Engineer: The target is a Uma2 family endonuclease from Myxococcota.

Target sequence: MVSTARKLHTVADLDAFDQDEDRVELIGGEIVRESTSFEHGDAQLSIGIEIKGRFQGSGPPGGEGWWFGSEVDVVYSEIDCFRHDVSGWRKSRVPDRPAGRRVRIRPDWVCEILSTNRNKDLRDKRRTLHQHGVPHYWIMDLEEPLLTVLRHHADGYVIIATVGPGERARLEPFDAVELEVAALFGDLG

Starting binder: MRERFRAVLHLILFDDDFDDEMLKLIKEYHRAIRSGDEEEAEKVLRELRKMNARSRRRYRRRR

The two are predicted to dock like this:
Amino acid sequence: MVSTARKLHTVADLDAFDQDEDRVELIGGEIVRESTSFEHGDAQLSIGIEIKGRFQGSGPPGGEGWWFGSEVDVVYSEIDCFRHDVSGWRKSRVPDRPAGRRVRIRPDWVCEILSTNRNKDLRDKRRTLHQHGVPHYWIMDLEEPLLTVLRHHADGYVIIATVGPGERARLEPFDAVELEVAALFGDLG
Amino acid sequence: MRERFRAVLHLILFDDDFDDEMLKLIKEYHRAIRSGDEEEAEKVLRELRKMNARSRRRYRRRR
Repeated sequence: MVSTARKLHTVADLDAFDQDEDRVELIGGEIVRESTSFEHGDAQLSIGIEIKGRFQGSGPPGGEGWWFGSEVDVVYSEIDCFRHDVSGWRKSRVPDRPAGRRVRIRPDWVCEILSTNRNKDLRDKRRTLHQHGVPHYWIMDLEEPLLTVLRHHADGYVIIATVGPGERARLEPFDAVELEVAALFGDLG
Repeated sequence: MRERFRAVLHLILFDDDFDDEMLKLIKEYHRAIRSGDEEEAEKVLRELRKMNARSRRRYRRRR
């Protein structure tokens, strides 16, 4: 096919990829392939245990209930479709469970776990999430374990917390519970 | 301890701020705070604020 090198791709172009075997995203019209690791999957599961386990259903006292998904493709525009490691939607805003191959409802919270392919795409994703008003964005780095919590502001995201293993904290938007930060990173041994 | 993290945490990430260099400095700051090395923490915070100020100026010129 003639058009792959310099053409902006759209969400429709993603249908040409085998979804089960190709880990691809669409970032500003560029098809980006991702890889994963055991430690990445371990952390992803652990975030689900600690966050979804507390905030599914009606949520904890003083909090609210959320929908959560892992590796969900979210469409932000015809040129932006991101496969977030973990995504969440407040049931107060999104009363019906998100469904389907590609979700077109922007999340209320996204968590991305940095891979060994740590890439320029982090900046592009952050810009798109900000443009679409995603209220909270967590960035987890596994190499020197650190979780950075970002909150939406008109001019960009604000860093409102940095925490690592050994700390306990109430972290927006899940500040109704106190989290043992080490537990979010998987089994660090 | 939490108060120091909050001071760093009120930096706004404009356009290109959260790249590898900024992430490295955030990690250095966190490490210095946890170890109680106030002199190193202040040094790294100054670097973070310097980067943030450059980004803020670029952002405002675009406006």

All structures here, and all judgments of whether binding rises, falls or holds, are computed rather than measured.

Give a verdict on Y to W at binder position 59: tighter, looser or the same?

Analyst: Tighter, by prediction. This second-helix residue loses its hydrogen bond to target D155 but still packs against it. Elsewhere, binder D17 gains a backbone hydrogen bond to target R126. The broader ring may cover D155 better, though that is a tentative reading. W59 enters the template, our running best design.

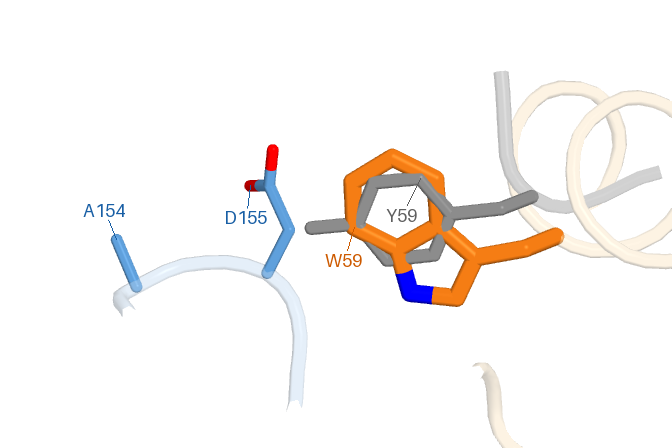
Y to W at position 59 beside target A154 and D155, with the old side chain gray, the new one orange and target residues blue. In every panel, a dashed line is a polar contact in that particular model; the discussion ignores those that don't recur across predictions.

Engineer: What is your best estimate for L to Y at position 13?

Analyst: It greatly weakens binding, by this estimate. Loop residue L13 packs against target R126, L150 and I159 and pairs backbones with Y157. Tyrosine only grazes D155 through Y157, suggesting that its large, polar-tipped ring does not fit leucine's site.

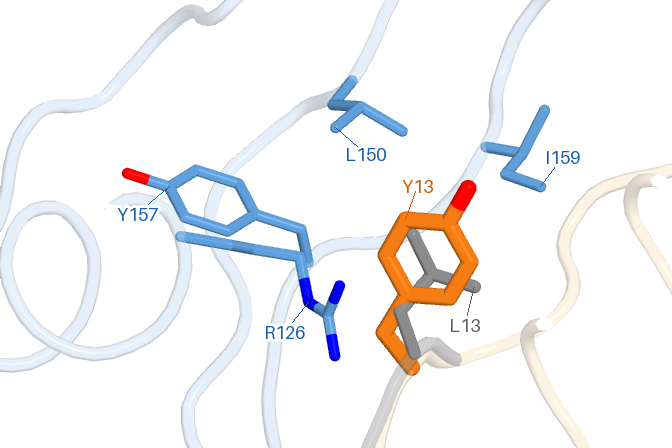
L to Y at position 13, with target R126, L150, Y157 and I159.

Engineer: Does E to R at position 3 make the association less stable?

Analyst: Yes, it is predicted to become less stable. Neither residue holds a steady target contact from this N-terminal loop position. Other contacts rearrange, but nothing local explains the loss.

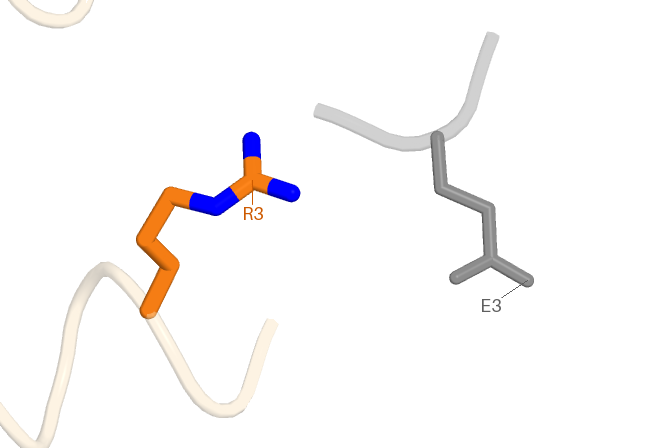
E to R at position 3, with the old binder laid onto the new pose and no target residue near enough to draw.

Engineer: Does L to T at position 13 help or hurt?

Analyst: It hurts badly in the model. Threonine merely brushes target D155 and Y157, leucine's packing and backbone pairing disappear, and the binder shifts. With both a larger and a smaller residue faring poorly, the site seems to need leucine's nonpolar shape.

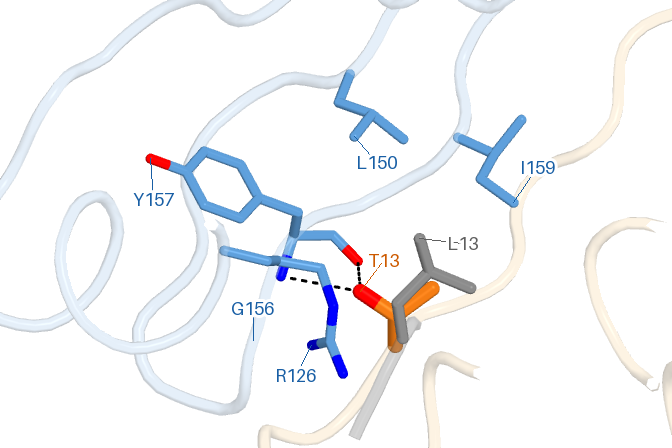
L to T at position 13, with target R126, L150, G156, Y157 and I159.

Engineer: Should the variant with R to L at position 2 bind worse than the template?

Analyst: Yes, it is expected to bind worse. Neither side chain steadily touches the target. Binder D17 loses its backbone hydrogen bond to target R126, but the link to this substitution is unclear.

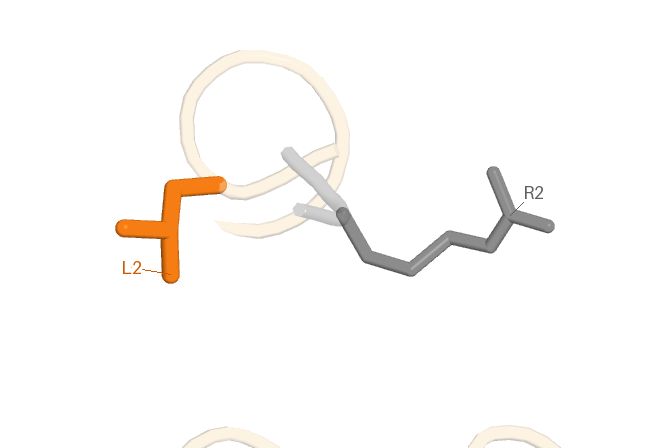
R to L at position 2, with the old binder laid onto the new pose and no target residue near enough to draw.

Engineer: Comment on D to N at position 19 together with I to V at position 26.

Analyst: The pair strongly disfavours predicted binding. Both sit in the first helix. Position 19 loses its charge and goes from skimming target R123 to skimming R126. I26 lightly touches target L146, I159 and T162, whereas valine packs on T162. Binder residues 13 to 15 also lose contacts with R126. Removing an acid near arginines could be costly, but neither substitution can be blamed separately.

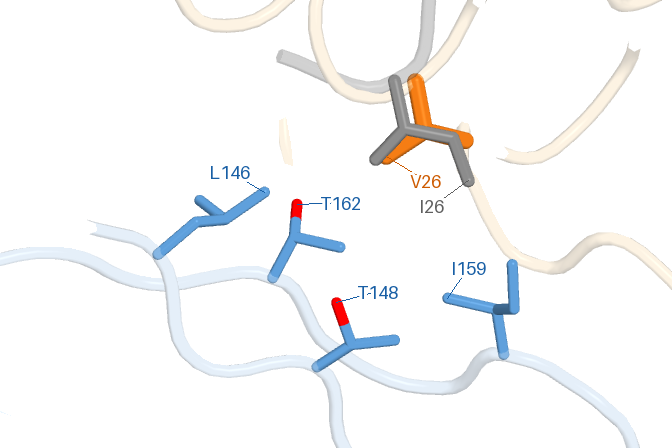
I to V at position 26, with target L146, T148, I159 and T162.

Engineer: And your verdict on I to F at position 12?

Analyst: Looser, as modelled. Isoleucine lies against target D155, G156 and V158, while phenylalanine lies against H153 and V158. Binder F14, D15 and D17 lose backbone hydrogen bonds to target R126, so the ring may displace the neighbouring loop.

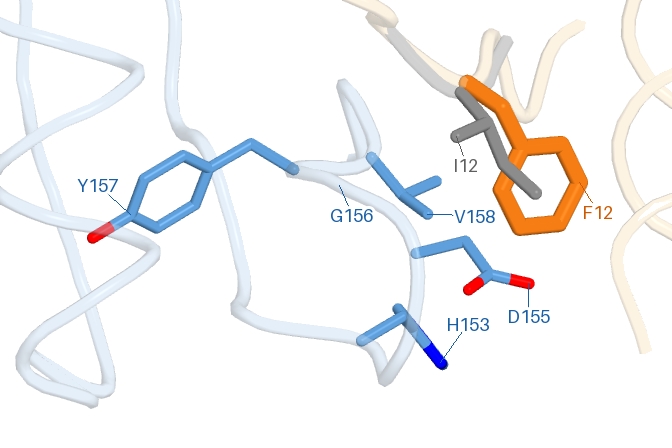
I to F at position 12, with target H153, D155, G156, Y157 and V158.

Engineer: How do you estimate D to W at position 15 affects binding?

Analyst: It weakens it sharply, by this estimate. D15 packs on target R127 and makes backbone hydrogen bonds to R126 and R127. Tryptophan gives these up for a faint touch on target D155. A small acid probably suits this positive patch better than a bulky ring.

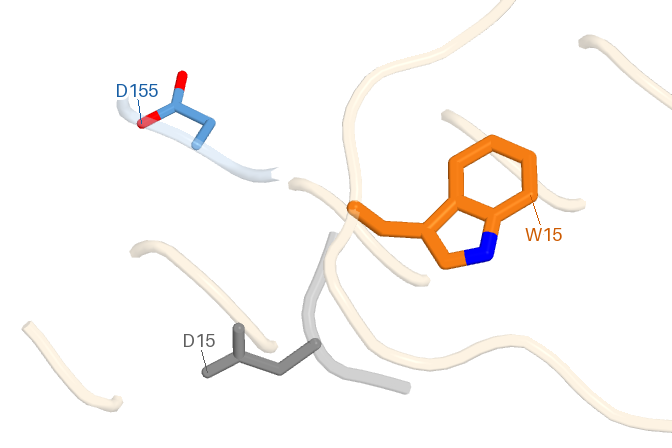
D to W at position 15 near target D155, with the old binder laid onto the new pose.

Engineer: Does F to H at position 18 destabilize the complex?

Analyst: No, the computed association becomes more stable. F18, in the first helix, packs on target L122 and I139, while histidine has no lasting contact. The binder shifts, and its D15 and D19 form salt bridges with target R127 and R126, respectively. Releasing the phenyl ring may allow that pairing. H18 joins the template.

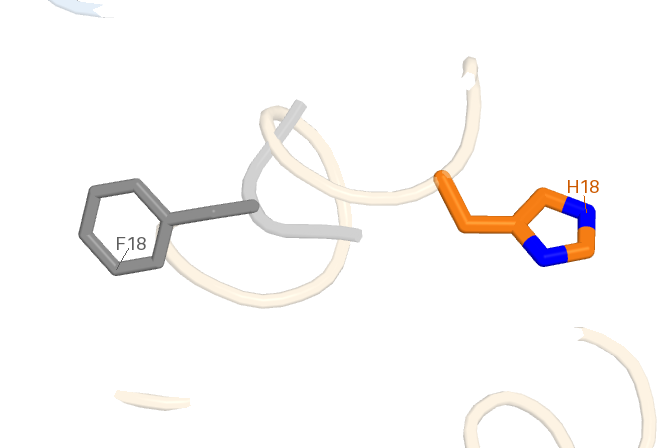
F to H at position 18, with the old binder laid onto the new pose and no target residue near enough to draw.

Engineer: Does R to E at position 4 help or hurt?

Analyst: It is predicted to hurt. Neither residue engages the target steadily, yet the binder moves and its L11 loses backbone pairing with target I159. Why this charge reversal moves it is unclear.

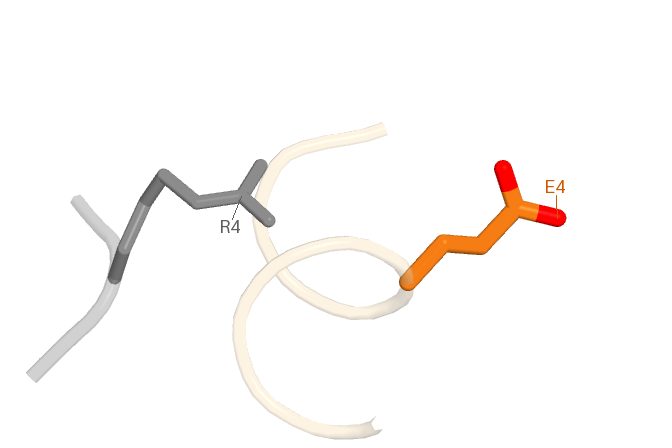
R to E at position 4, with the old binder laid onto the new pose and no target residue near enough to draw.

Engineer: Should K to R at position 27 bind worse than the template?

Analyst: No, about the same is expected. This first-helix residue keeps its packing on target E144 but loses its salt bridge to D141. A new bridge from binder R6 to target E167 may compensate. The template keeps lysine.

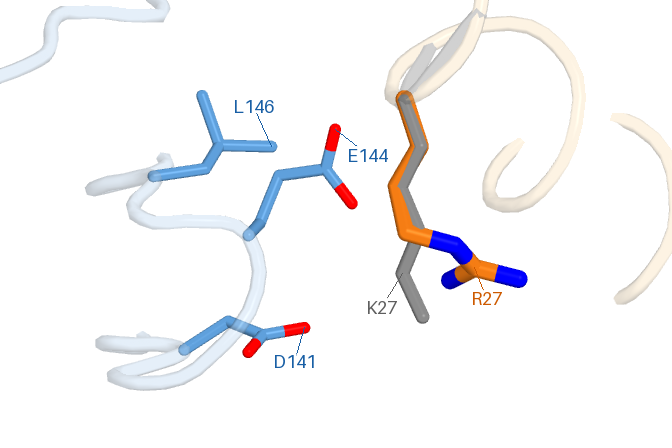
K to R at position 27, with target D141, E144 and L146.

Engineer: Does going back from W to Y at position 59 favour or disfavour binding?

Analyst: Neither, in the prediction. Both rings pack on target D155, so tryptophan's earlier advantage apparently depends on the surrounding design. W59 stays.

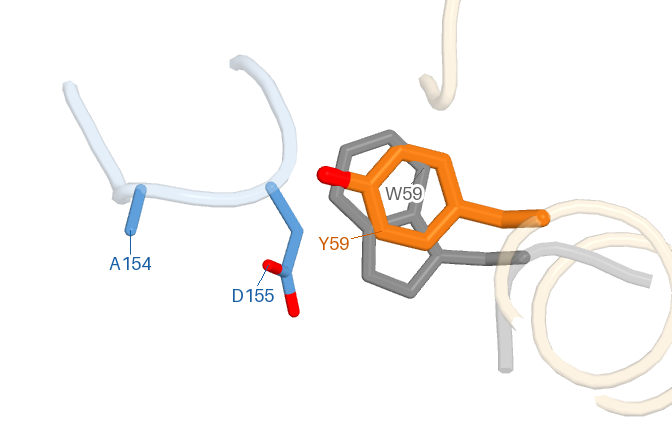
W to Y at position 59, with target A154 and D155.

Engineer: Give a verdict on R to G at position 34.

Analyst: Looser, by prediction. From the first helix, R34 forms a salt bridge with target E144 and hydrogen bonds to the backbone of E144 and P145. Glycine has no side chain to make these, and may also loosen the helix. Binder H30 loses its hydrogen bond to P145 too.

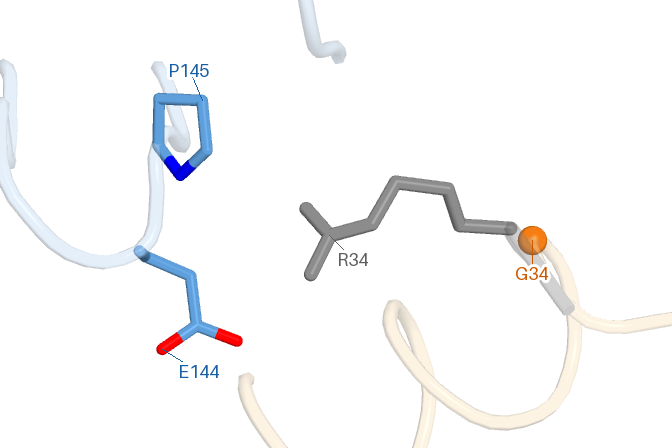
R to G at position 34, with target E144 and P145.

Engineer: What is your estimate for E to R at position 3 with L to I at position 11?

Analyst: Together they strengthen binding, by this estimate. E3 lies near target E178, a like-charge encounter that arginine removes without adding a steady contact. I11 keeps the backbone pairing with target I159 and adds packing against it, while binder L9 gains packing on I159 through A161. Isoleucine's branching suits an extended backbone, and R3 alone fared worse on an earlier template, but I11 is never tested alone, so the credit remains uncertain. Both are carried forward.

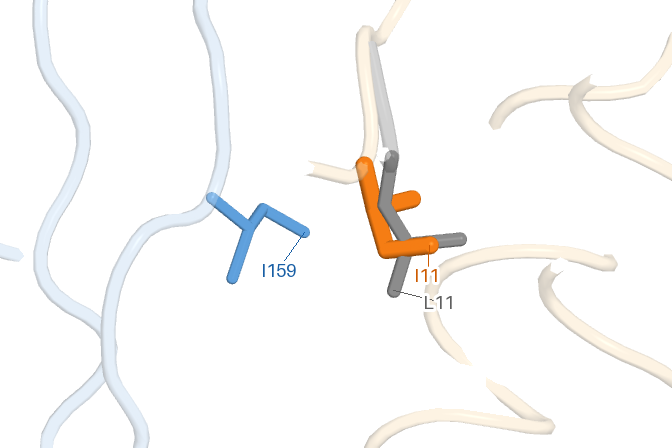
L to I at position 11, with target I159.

Engineer: Does L to R at position 13, with W to V at position 59, make the association less stable?

Analyst: Yes, far less stable in the model. R13 forms a salt bridge with target D155 but abandons leucine's packing on R126 and I159 and its pairing with Y157. V59 hardly reaches D155. The binder slips, with its H10 and I12 pairing with I159 in place of I11. Earlier variants make position 13 the likelier cause, though valine may contribute.

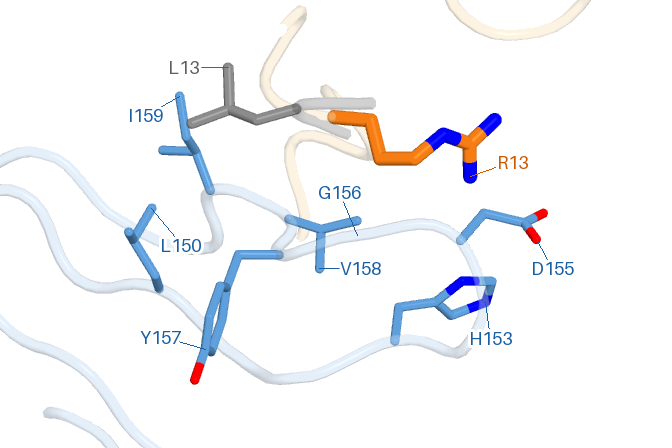
L to R at position 13, with target L150, H153 and D155 through I159.

Engineer: Does F to A at position 5 help or hurt?

Analyst: Neither, as computed. Neither residue has a steady hold on the target, so the ring appears dispensable. The template is unchanged.

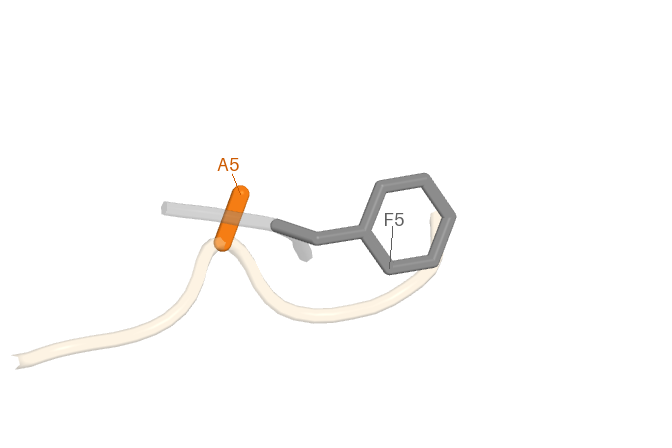
F to A at position 5, with no target residue near enough to draw.

Engineer: Which design is best overall?

Analyst: The one combining E to R at position 3, L to I at 11, F to H at 18 and Y to W at 59. It is predicted to bind far better than the start, with a confidently modelled interface.

Final binder: MRRRFRAVLHIILFDDDHDDEMLKLIKEYHRAIRSGDEEEAEKVLRELRKMNARSRRRWRRRR

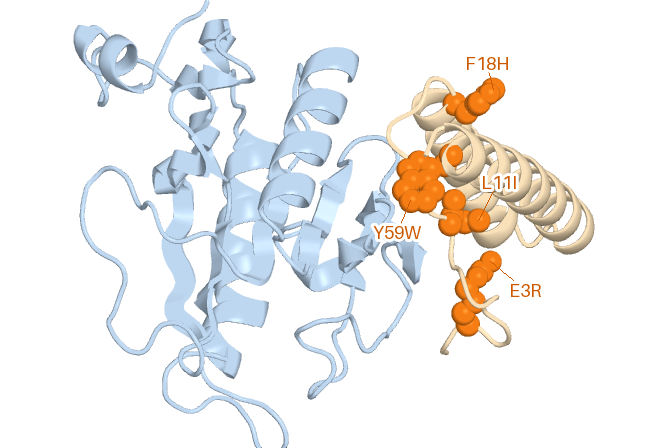
The final complex, with the target pale blue, the binder pale orange and side chains that differ from the start as orange spheres.

Engineer: What does this target want from a binder?

Analyst: The predictions favour an extended loop at binder positions 9 to 13, pairing backbones with target Y157 and I159 and packing through aliphatic side chains. Leucine at 13 appears especially important, alongside isoleucines at 11 and 12.

They also favour acids at binder 15, 19 and 20 facing target R127, R126 and R123, and basic residues at 27 and 31 facing D141 and E144. Binder I26 and H30 pack on target I159 and L146, while R34 reaches the target backbone. Histidine is preferred to phenylalanine at 18, and either tryptophan or tyrosine serves at 59.

They argue against polar replacements at 13, bulky rings at 12 or 15, and glycine at 34. Charge changes near the binder's N terminus also need care, since they can lower predicted binding even without a steady target contact.